Nanobody edits against citrate lyase acyl carrier protein

A phenylalanine on a beta strand marks this site on the bacterial citrate lyase acyl carrier protein, among isoleucines and polar side chains. The binder is a nanobody. All structures and outcomes here come from computation, not from experiment.

Target sequence: MEILNNAIAGTLESSDAQVQVFPQKGELNIHVESSVMNQYGRQIKLTAENTLKQLGVTEGKLIIIDKGALECTLKARIECAVFRSCGQSETNIPWEVL

Starting binder: QVQLQESGGGLVQPGGSLRLSCAASGRISSNTNDSWFRQAPGKEREFVAVAIRAIGRNFYADSVQGRFTVSRDDAKNTVYLQMNSLKPEDTAVYYCAITDIRSSSRWRTYWGQGTQVTVSA

The two are predicted to dock like this:
Amino acid sequence: MEILNNAIAGTLESSDAQVQVFPQKGELNIHVESSVMNQYGRQIKLTAENTLKQLGVTEGKLIIIDKGALECTLKARIECAVFRSCGQSETNIPWEVL
Amino acid sequence: QVQLQESGGGLVQPGGSLRLSCAASGRISSNTNDSWFRQAPGKEREFVAVAIRAIGRNFYADSVQGRFTVSRDDAKNTVYLQMNSLKPEDTAVYYCAITDIRSSSRWRTYWGQGTQVTVSA
Repeated sequence: MEILNNAIAGTLESSDAQVQVFPQKGELNIHVESSVMNQYGRQIKLTAENTLKQLGVTEGKLIIIDKGALECTLKARIECAVFRSCGQSETNIPWEVL
Repeated sequence: QVQLQESGGGLVQPGGSLRLSCAASGRISSNTNDSWFRQAPGKEREFVAVAIRAIGRNFYADSVQGRFTVSRDDAKNTVYLQMNSLKPEDTAVYYCAITDIRSSSRWRTYWGQGTQVTVSA
């Protein structure tokens, strides 16, 4: 899959993560902000890298704002953000999904 | 509906500076991601910068890190991109994109029409 548009998934609430994706050529850049960064930051980034590899994403900018999400929650938010970014207009779709 | 209009583009010499403005009309919440993209002739649109208001942090493409600054004036409902130390490679049409985050699960991105920046000797 390819990140072609800005997209967001998830929230900034406790036990969630907000994943924001932006088109960017030449590399895959993942930035993590986490309320548990010292303890779990490496694990969060590894989960993100593995999820993106499974989706076949090789380029883009991801900003992950984690509020203590479970691994399965983080994976689902990354997948959703990437799906939303794949060439669809952002008009009204986020208001009607989920 | 929210409409965005970019301005402040133009012709500038290498090493020069420009400040782009993105004026928003219409209702935008207090929680936004304010971003800039650019598209050079014959190239795909690329990320330049984003300000994420929820965490008070700004992020930049590696190619502009340290040279460009994104900011907002809430009173004027306007987003800025300060571009310093401009290079010919920065020549592009620059687009403002504001994501209005209305609730924990509802958001929408608005795009401007673009403003031309040309950096040449």

Numbering runs sequentially along each chain, with no antibody scheme. Every edit is to the binder, and each trial is compared with the parent, the best design so far. Edits carry forward only where stated.

Is the predicted effect of R to F at position 57 enhancing, neutral or detrimental? Strongly detrimental. In CDR2, R57 forms a salt bridge with target E33. Phenylalanine has no charge to offer, which may be why the variant cannot be placed reliably.

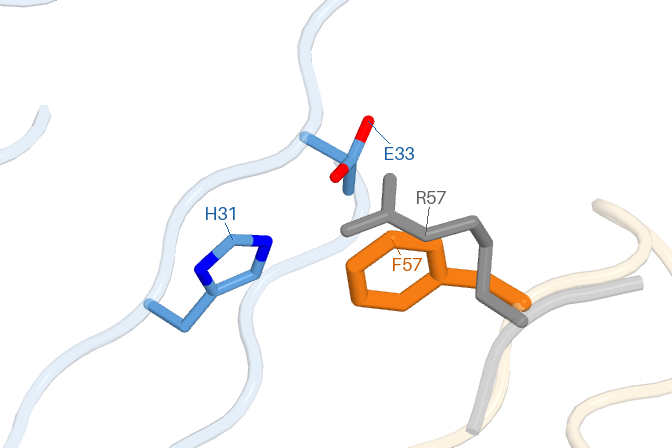
R to F at position 57 near target H31 and E33, with the old side chain gray, the new one orange and target residues blue. Dashes in these pictures mark polar contacts in a single prediction; the text follows the consensus of the predictions, so the two can differ.

Is the variant with I to R at position 55 expected to raise affinity, reduce it or leave it alone? To reduce it greatly. This CDR2 isoleucine rests against target I65. Long, charged arginine probably fits that nonpolar contact poorly, and no dependable complex emerges.

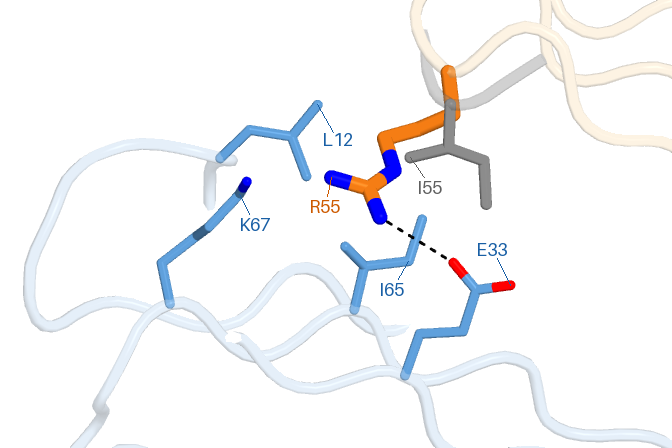
I to R at position 55, with target L12, E33, I65 and K67.

Where does T to K at position 99 rank against the parent in predicted binding? Far below. T99 in CDR3 only grazes target I8, and the variant's placement is uncertain. A longer, charged side chain may be hard to accommodate there.

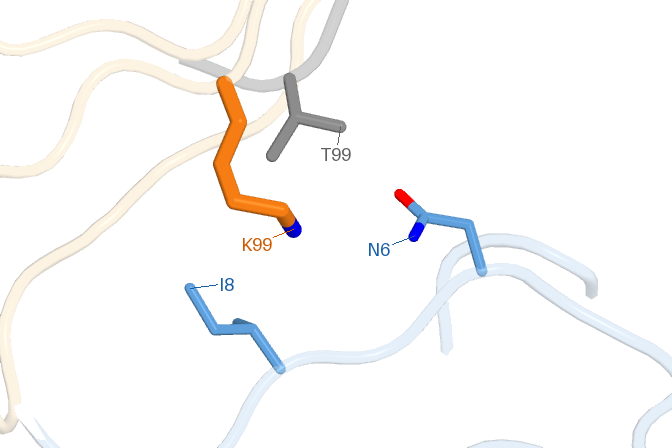
T to K at position 99, with target N6 and I8.

How does modelled binding shift, if at all, with I to L at position 55? Sharply downward, with no trustworthy arrangement. Leucine is as nonpolar as isoleucine but branches differently, so the contact with target I65 may depend on shape as well.

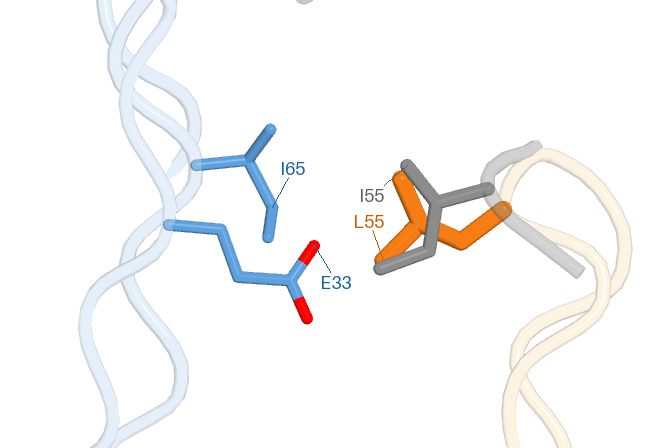
I to L at position 55, with target E33 and I65.

V to L at position 50 with F to H at position 59: good idea or bad for predicted binding? Bad; it drops steeply. In the parent's CDR2, V50 meets target F22, and F59 lies against target H31 and I63. Added bulk at 50 or added polarity at 59 could be responsible, but the variant gives no clear structure to inspect.

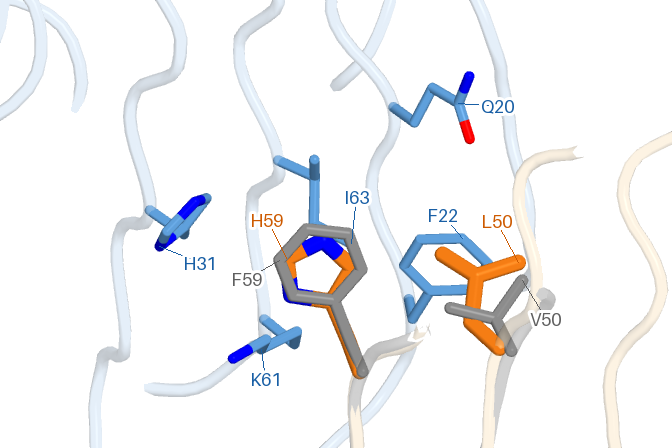
V to L at position 50 and F to H at position 59, laid onto the parent's pose, with target F22, H31 and I63.

Is F to K at position 59 predicted to bind less well than the parent? Yes, much less well, and its position on the target is unresolved. Lysine likely cannot cover target H31 and I63 as a flat ring does, and it brings positive charge near target K61.

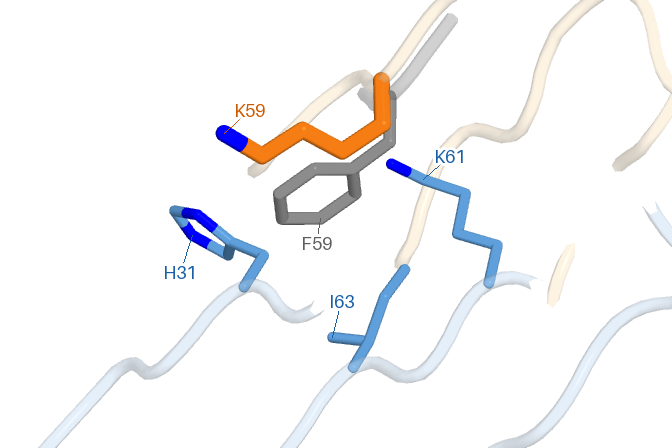
F to K at position 59, with target H31, K61 and I63.

How would you classify the computed effect of S to T at position 29 with R to K at position 57? Enhancing. K57 keeps the salt bridge to target E33 and also nestles against that residue. Position 29 in CDR1 makes no lasting contact either way. The lysine is the more visible explanation, though it is not tested alone. Both edits enter the parent.

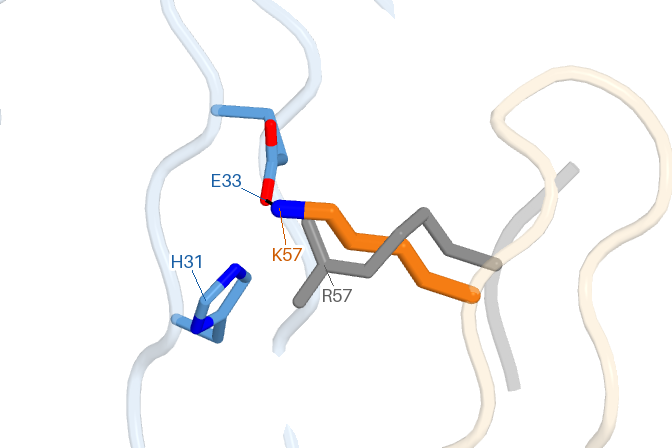
R to K at position 57, with target H31 and E33.

Should I to P at position 101 be classed as enhancing, reducing or neutral for predicted affinity? Reducing. I101 in CDR3 sits against target I8, whereas proline only brushes target Q18. The binder shifts, its S104 loses target G10 and a backbone hydrogen bond to target R84, and its W107 leaves target A7. Proline's rigid ring may reshape the loop.

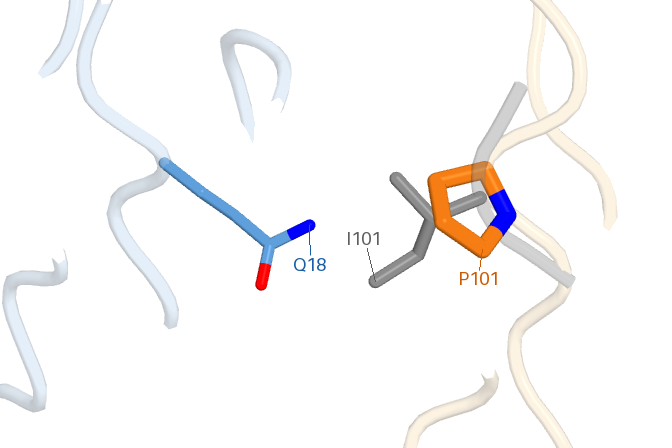
I to P at position 101, the parent laid onto the new pose, with target Q18.

How does S to H at position 35 with W to V at position 107 rank in modelled binding? Far below the parent. In CDR1, S35 skims target N6, while H35 reaches target F22. In CDR3, W107 covers target A7 and I8, while V107 meets target V97. The binder moves, gaining I52 against target I65, but its F37, V50 and I101 lose target P23, F22 and I8 respectively. Losing the large ring is a plausible cause, though histidine may contribute.

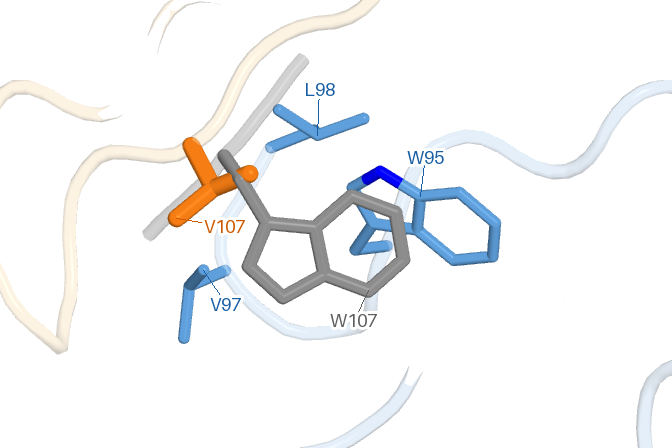
W to V at position 107, the parent laid onto the new pose, with target W95, V97 and L98.

Which way is binding expected to move with I to T at position 52? Far downward. I52 in CDR2 presses against target I63. Threonine is also branched but smaller and polar, so it probably covers that surface poorly, and no convincing complex forms.

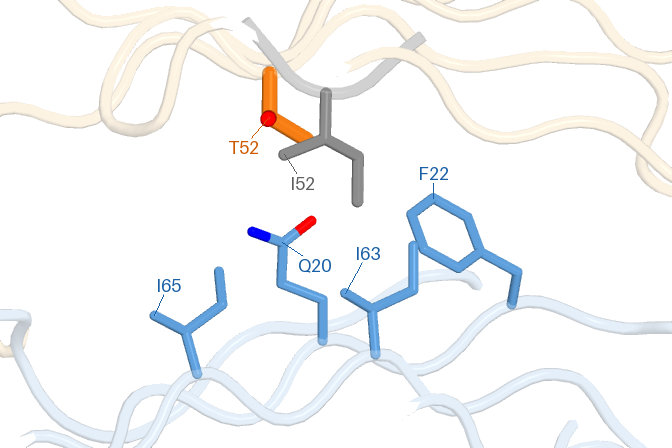
I to T at position 52, with target Q20, F22, I63 and I65.

K to N at position 57 with F to I at position 59: good or bad for computed affinity? Bad; it falls. N57 trades the salt bridge to target E33 for a hydrogen bond. I59 keeps target H31 and I63 but loses target K61. As the binder shifts, its F47 gains target K61 and I63, its I52 slides from target I63 to I65, and its F37 and V50 lose target P23 and F22. Either edit could be the costly one.

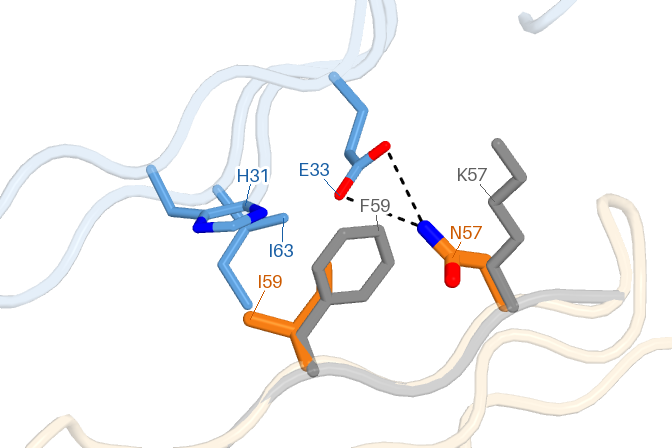
K to N at position 57 and F to I at position 59, the parent laid onto the new pose, with target H31, E33 and I63.

Does I to S at position 52 with I to E at position 55 weaken predicted binding? Yes, severely, leaving no credible placement. Polar groups replace the isoleucines facing target I63 and I65, which likely strips that patch of its nonpolar partners.

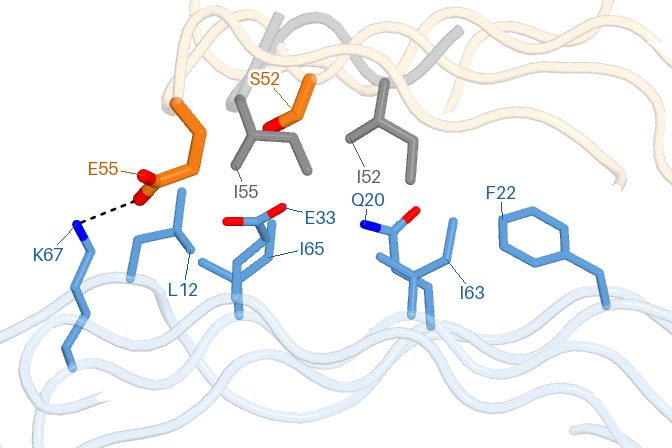
I to S at position 52 and I to E at position 55, with target F22, E33, I63 and I65.

Is T to I at position 32 with R to Y at position 102 enhancing, neutral or detrimental in the model? Strongly enhancing. T32 in CDR1 has no regular partner, and I32 only lightly meets target Q18 and Q20. Position 102 in CDR3 has no stable contact before or after. The binder resettles, bringing its N33 and I52 against target F22 and its framework F47 against target K61, while its S104 gives up target G10 and R84. The gain may come from this new seating, with neither edit isolated. Both carry forward.

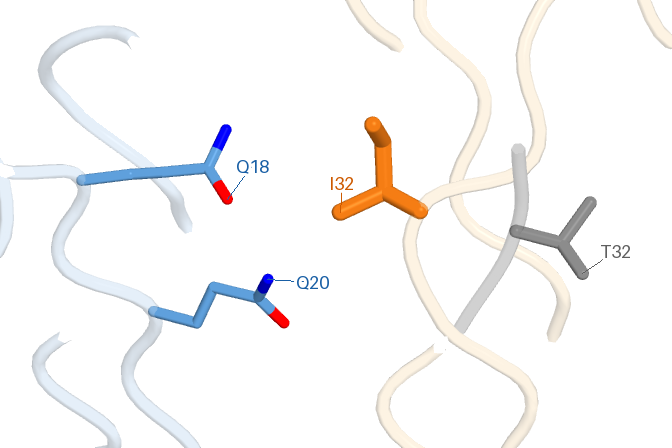
T to I at position 32, with target Q18 and Q20.

Which class fits the predicted affinity of S to K at position 104 with R to K at position 108? Affinity-reducing. These CDR3 residues make faint contact with target L98 and E96 respectively, and neither lysine keeps it. The binder shifts and its I32 gains target I8. Such small changes do not clearly explain the decline.

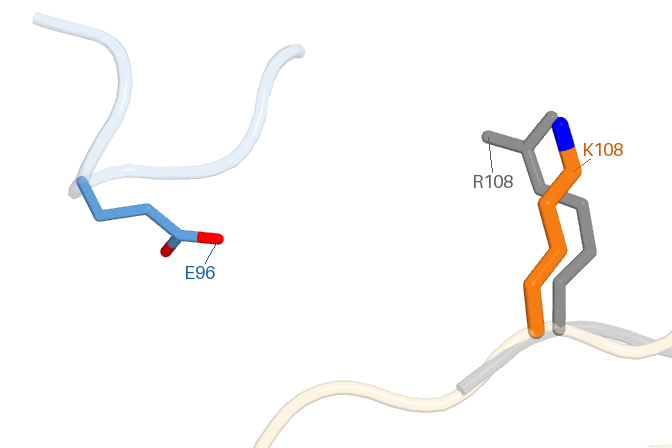
R to K at position 108, with target E96.

Where does S to M at position 105 rank in expected binding? About level with the parent, which stays. This CDR3 position hydrogen-bonds to target L98 backbone to backbone, and methionine preserves that bond. Binder Y102 and R108 gain target W95 and P94, perhaps offsetting the loss of binder I101 against target I8.

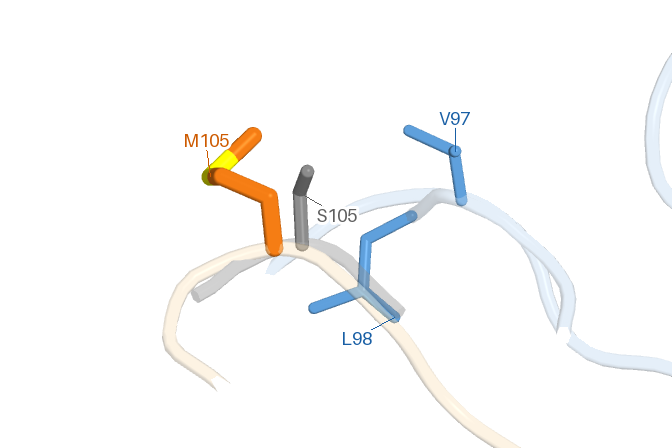
S to M at position 105, with target V97 and L98.

How does computed binding shift with N to T at position 58? Upward. Neither side chain at this CDR2 position holds a target contact, so the effect is presumably indirect. Binder I32 gains target I8, binder S35 hydrogen-bonds to target N6, and binder V50 reaches target K61, while binder K57 fits less closely against target E33. T58 joins the parent.

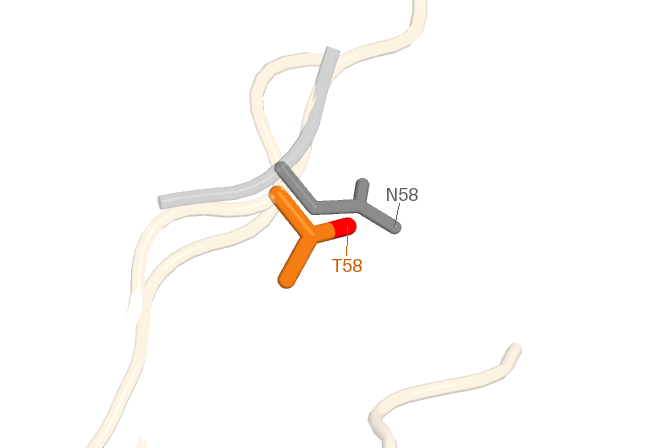
N to T at position 58, with no target residue close enough to draw.

I to R at position 52 with S to T at position 105: good idea or bad for modelled binding? Very bad, and the complex is left in doubt. The parent's I52 sits among target Q20, F22 and I63, a largely nonpolar spot ill suited to a charge. Since position 105 tolerates methionine, arginine is the likelier cause, though threonine is not cleared.

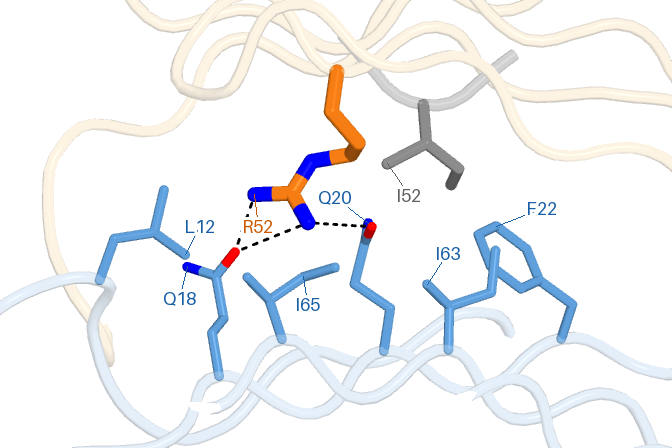
I to R at position 52, with target Q20, F22, I63 and I65.

Is N to D at position 33 expected to bind less well than the parent? Yes, far less well. Binder N33 in CDR1 hydrogen-bonds to target Q20 and leans on target F22, while aspartate keeps only the bond. The binder shifts, bringing its F37 and F47 onto target F22 and adding a backbone bond from F47 to target P23. However, its I32, S35 and F47 lose target I8, N6 and Q24 respectively. A negative charge beside the aromatic ring may be unwelcome.

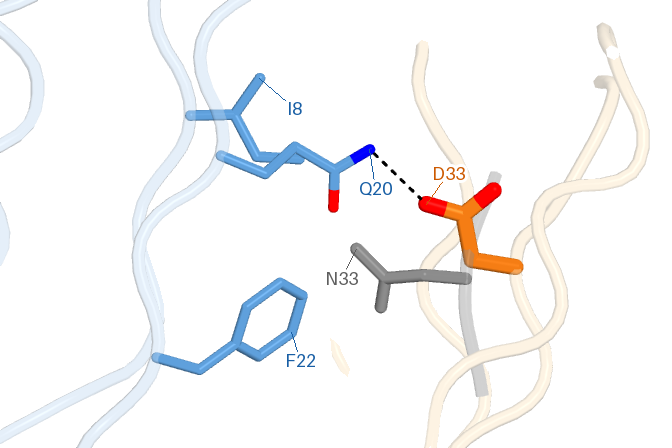
N to D at position 33, with target I8, Q20 and F22.

What is the predicted effect of A to Y at position 97 with S to N at position 104? Strongly detrimental. In CDR3, Y97 presses on target N6, which alanine only grazes, and N104 trades a faint touch on target L98 for target T11. The binder moves and its K57 draws closer to target E33, but its I32, N33 and S35 lose target I8, F22 and N6 respectively. Tyrosine's bulk may displace CDR1, although the edits are not separated.

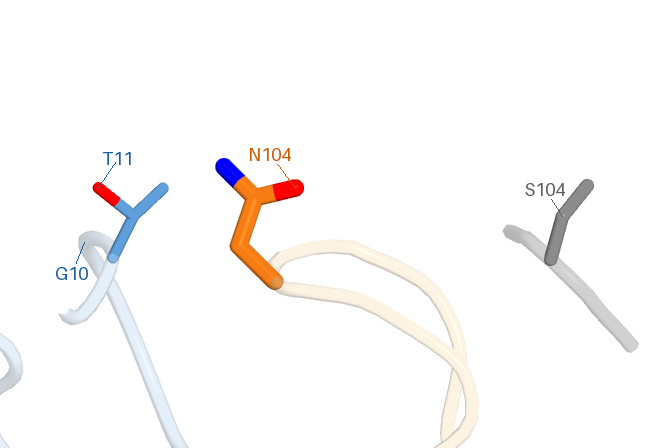
S to N at position 104, the parent laid onto the new pose, with target G10 and T11.

The best design overall carries T29, I32, K57, T58 and Y102. It is predicted to bind far better than the start, with a confidently modelled interface.

Final binder: QVQLQESGGGLVQPGGSLRLSCAASGRITSNINDSWFRQAPGKEREFVAVAIRAIGKTFYADSVQGRFTVSRDDAKNTVYLQMNSLKPEDTAVYYCAITDIYSSSRWRTYWGQGTQVTVSA

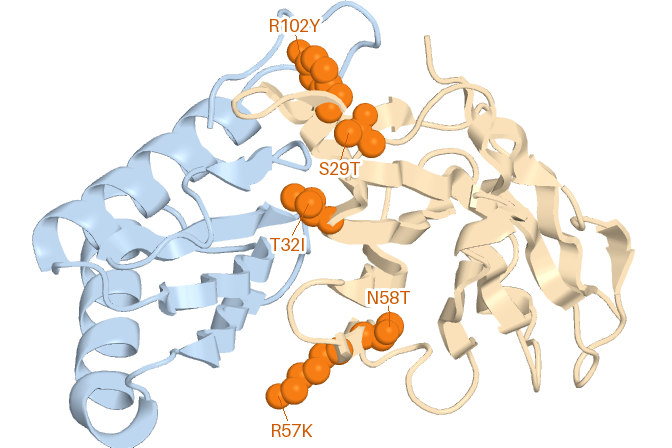
The final complex, with the target pale blue, the binder pale orange and side chains that differ from the start as orange spheres.

The predictions favor a closely fitted nonpolar CDR2 over target F22, I63 and I65, with binder V50, isoleucines at 52 and 55, and phenylalanine at 59. They favor a positive charge at binder 57 for target E33, and neutral hydrogen-bonding side chains at binder 33 and 35 for target Q20 and N6. Binder I32, I101 and the large ring of W107 cover target I8, while W107 and S105 hold target E96 and L98 through the backbone. Framework F37 and F47 extend the contact, and binder E44 pairs with target K25.

The predictions disfavor polar or charged replacements in the nonpolar CDR2 patch, even leucine at binder 55, and also aspartate at 33, lysine at 99 and proline at 101. Positions without direct contacts, such as binder 58, can still improve the modelled fit.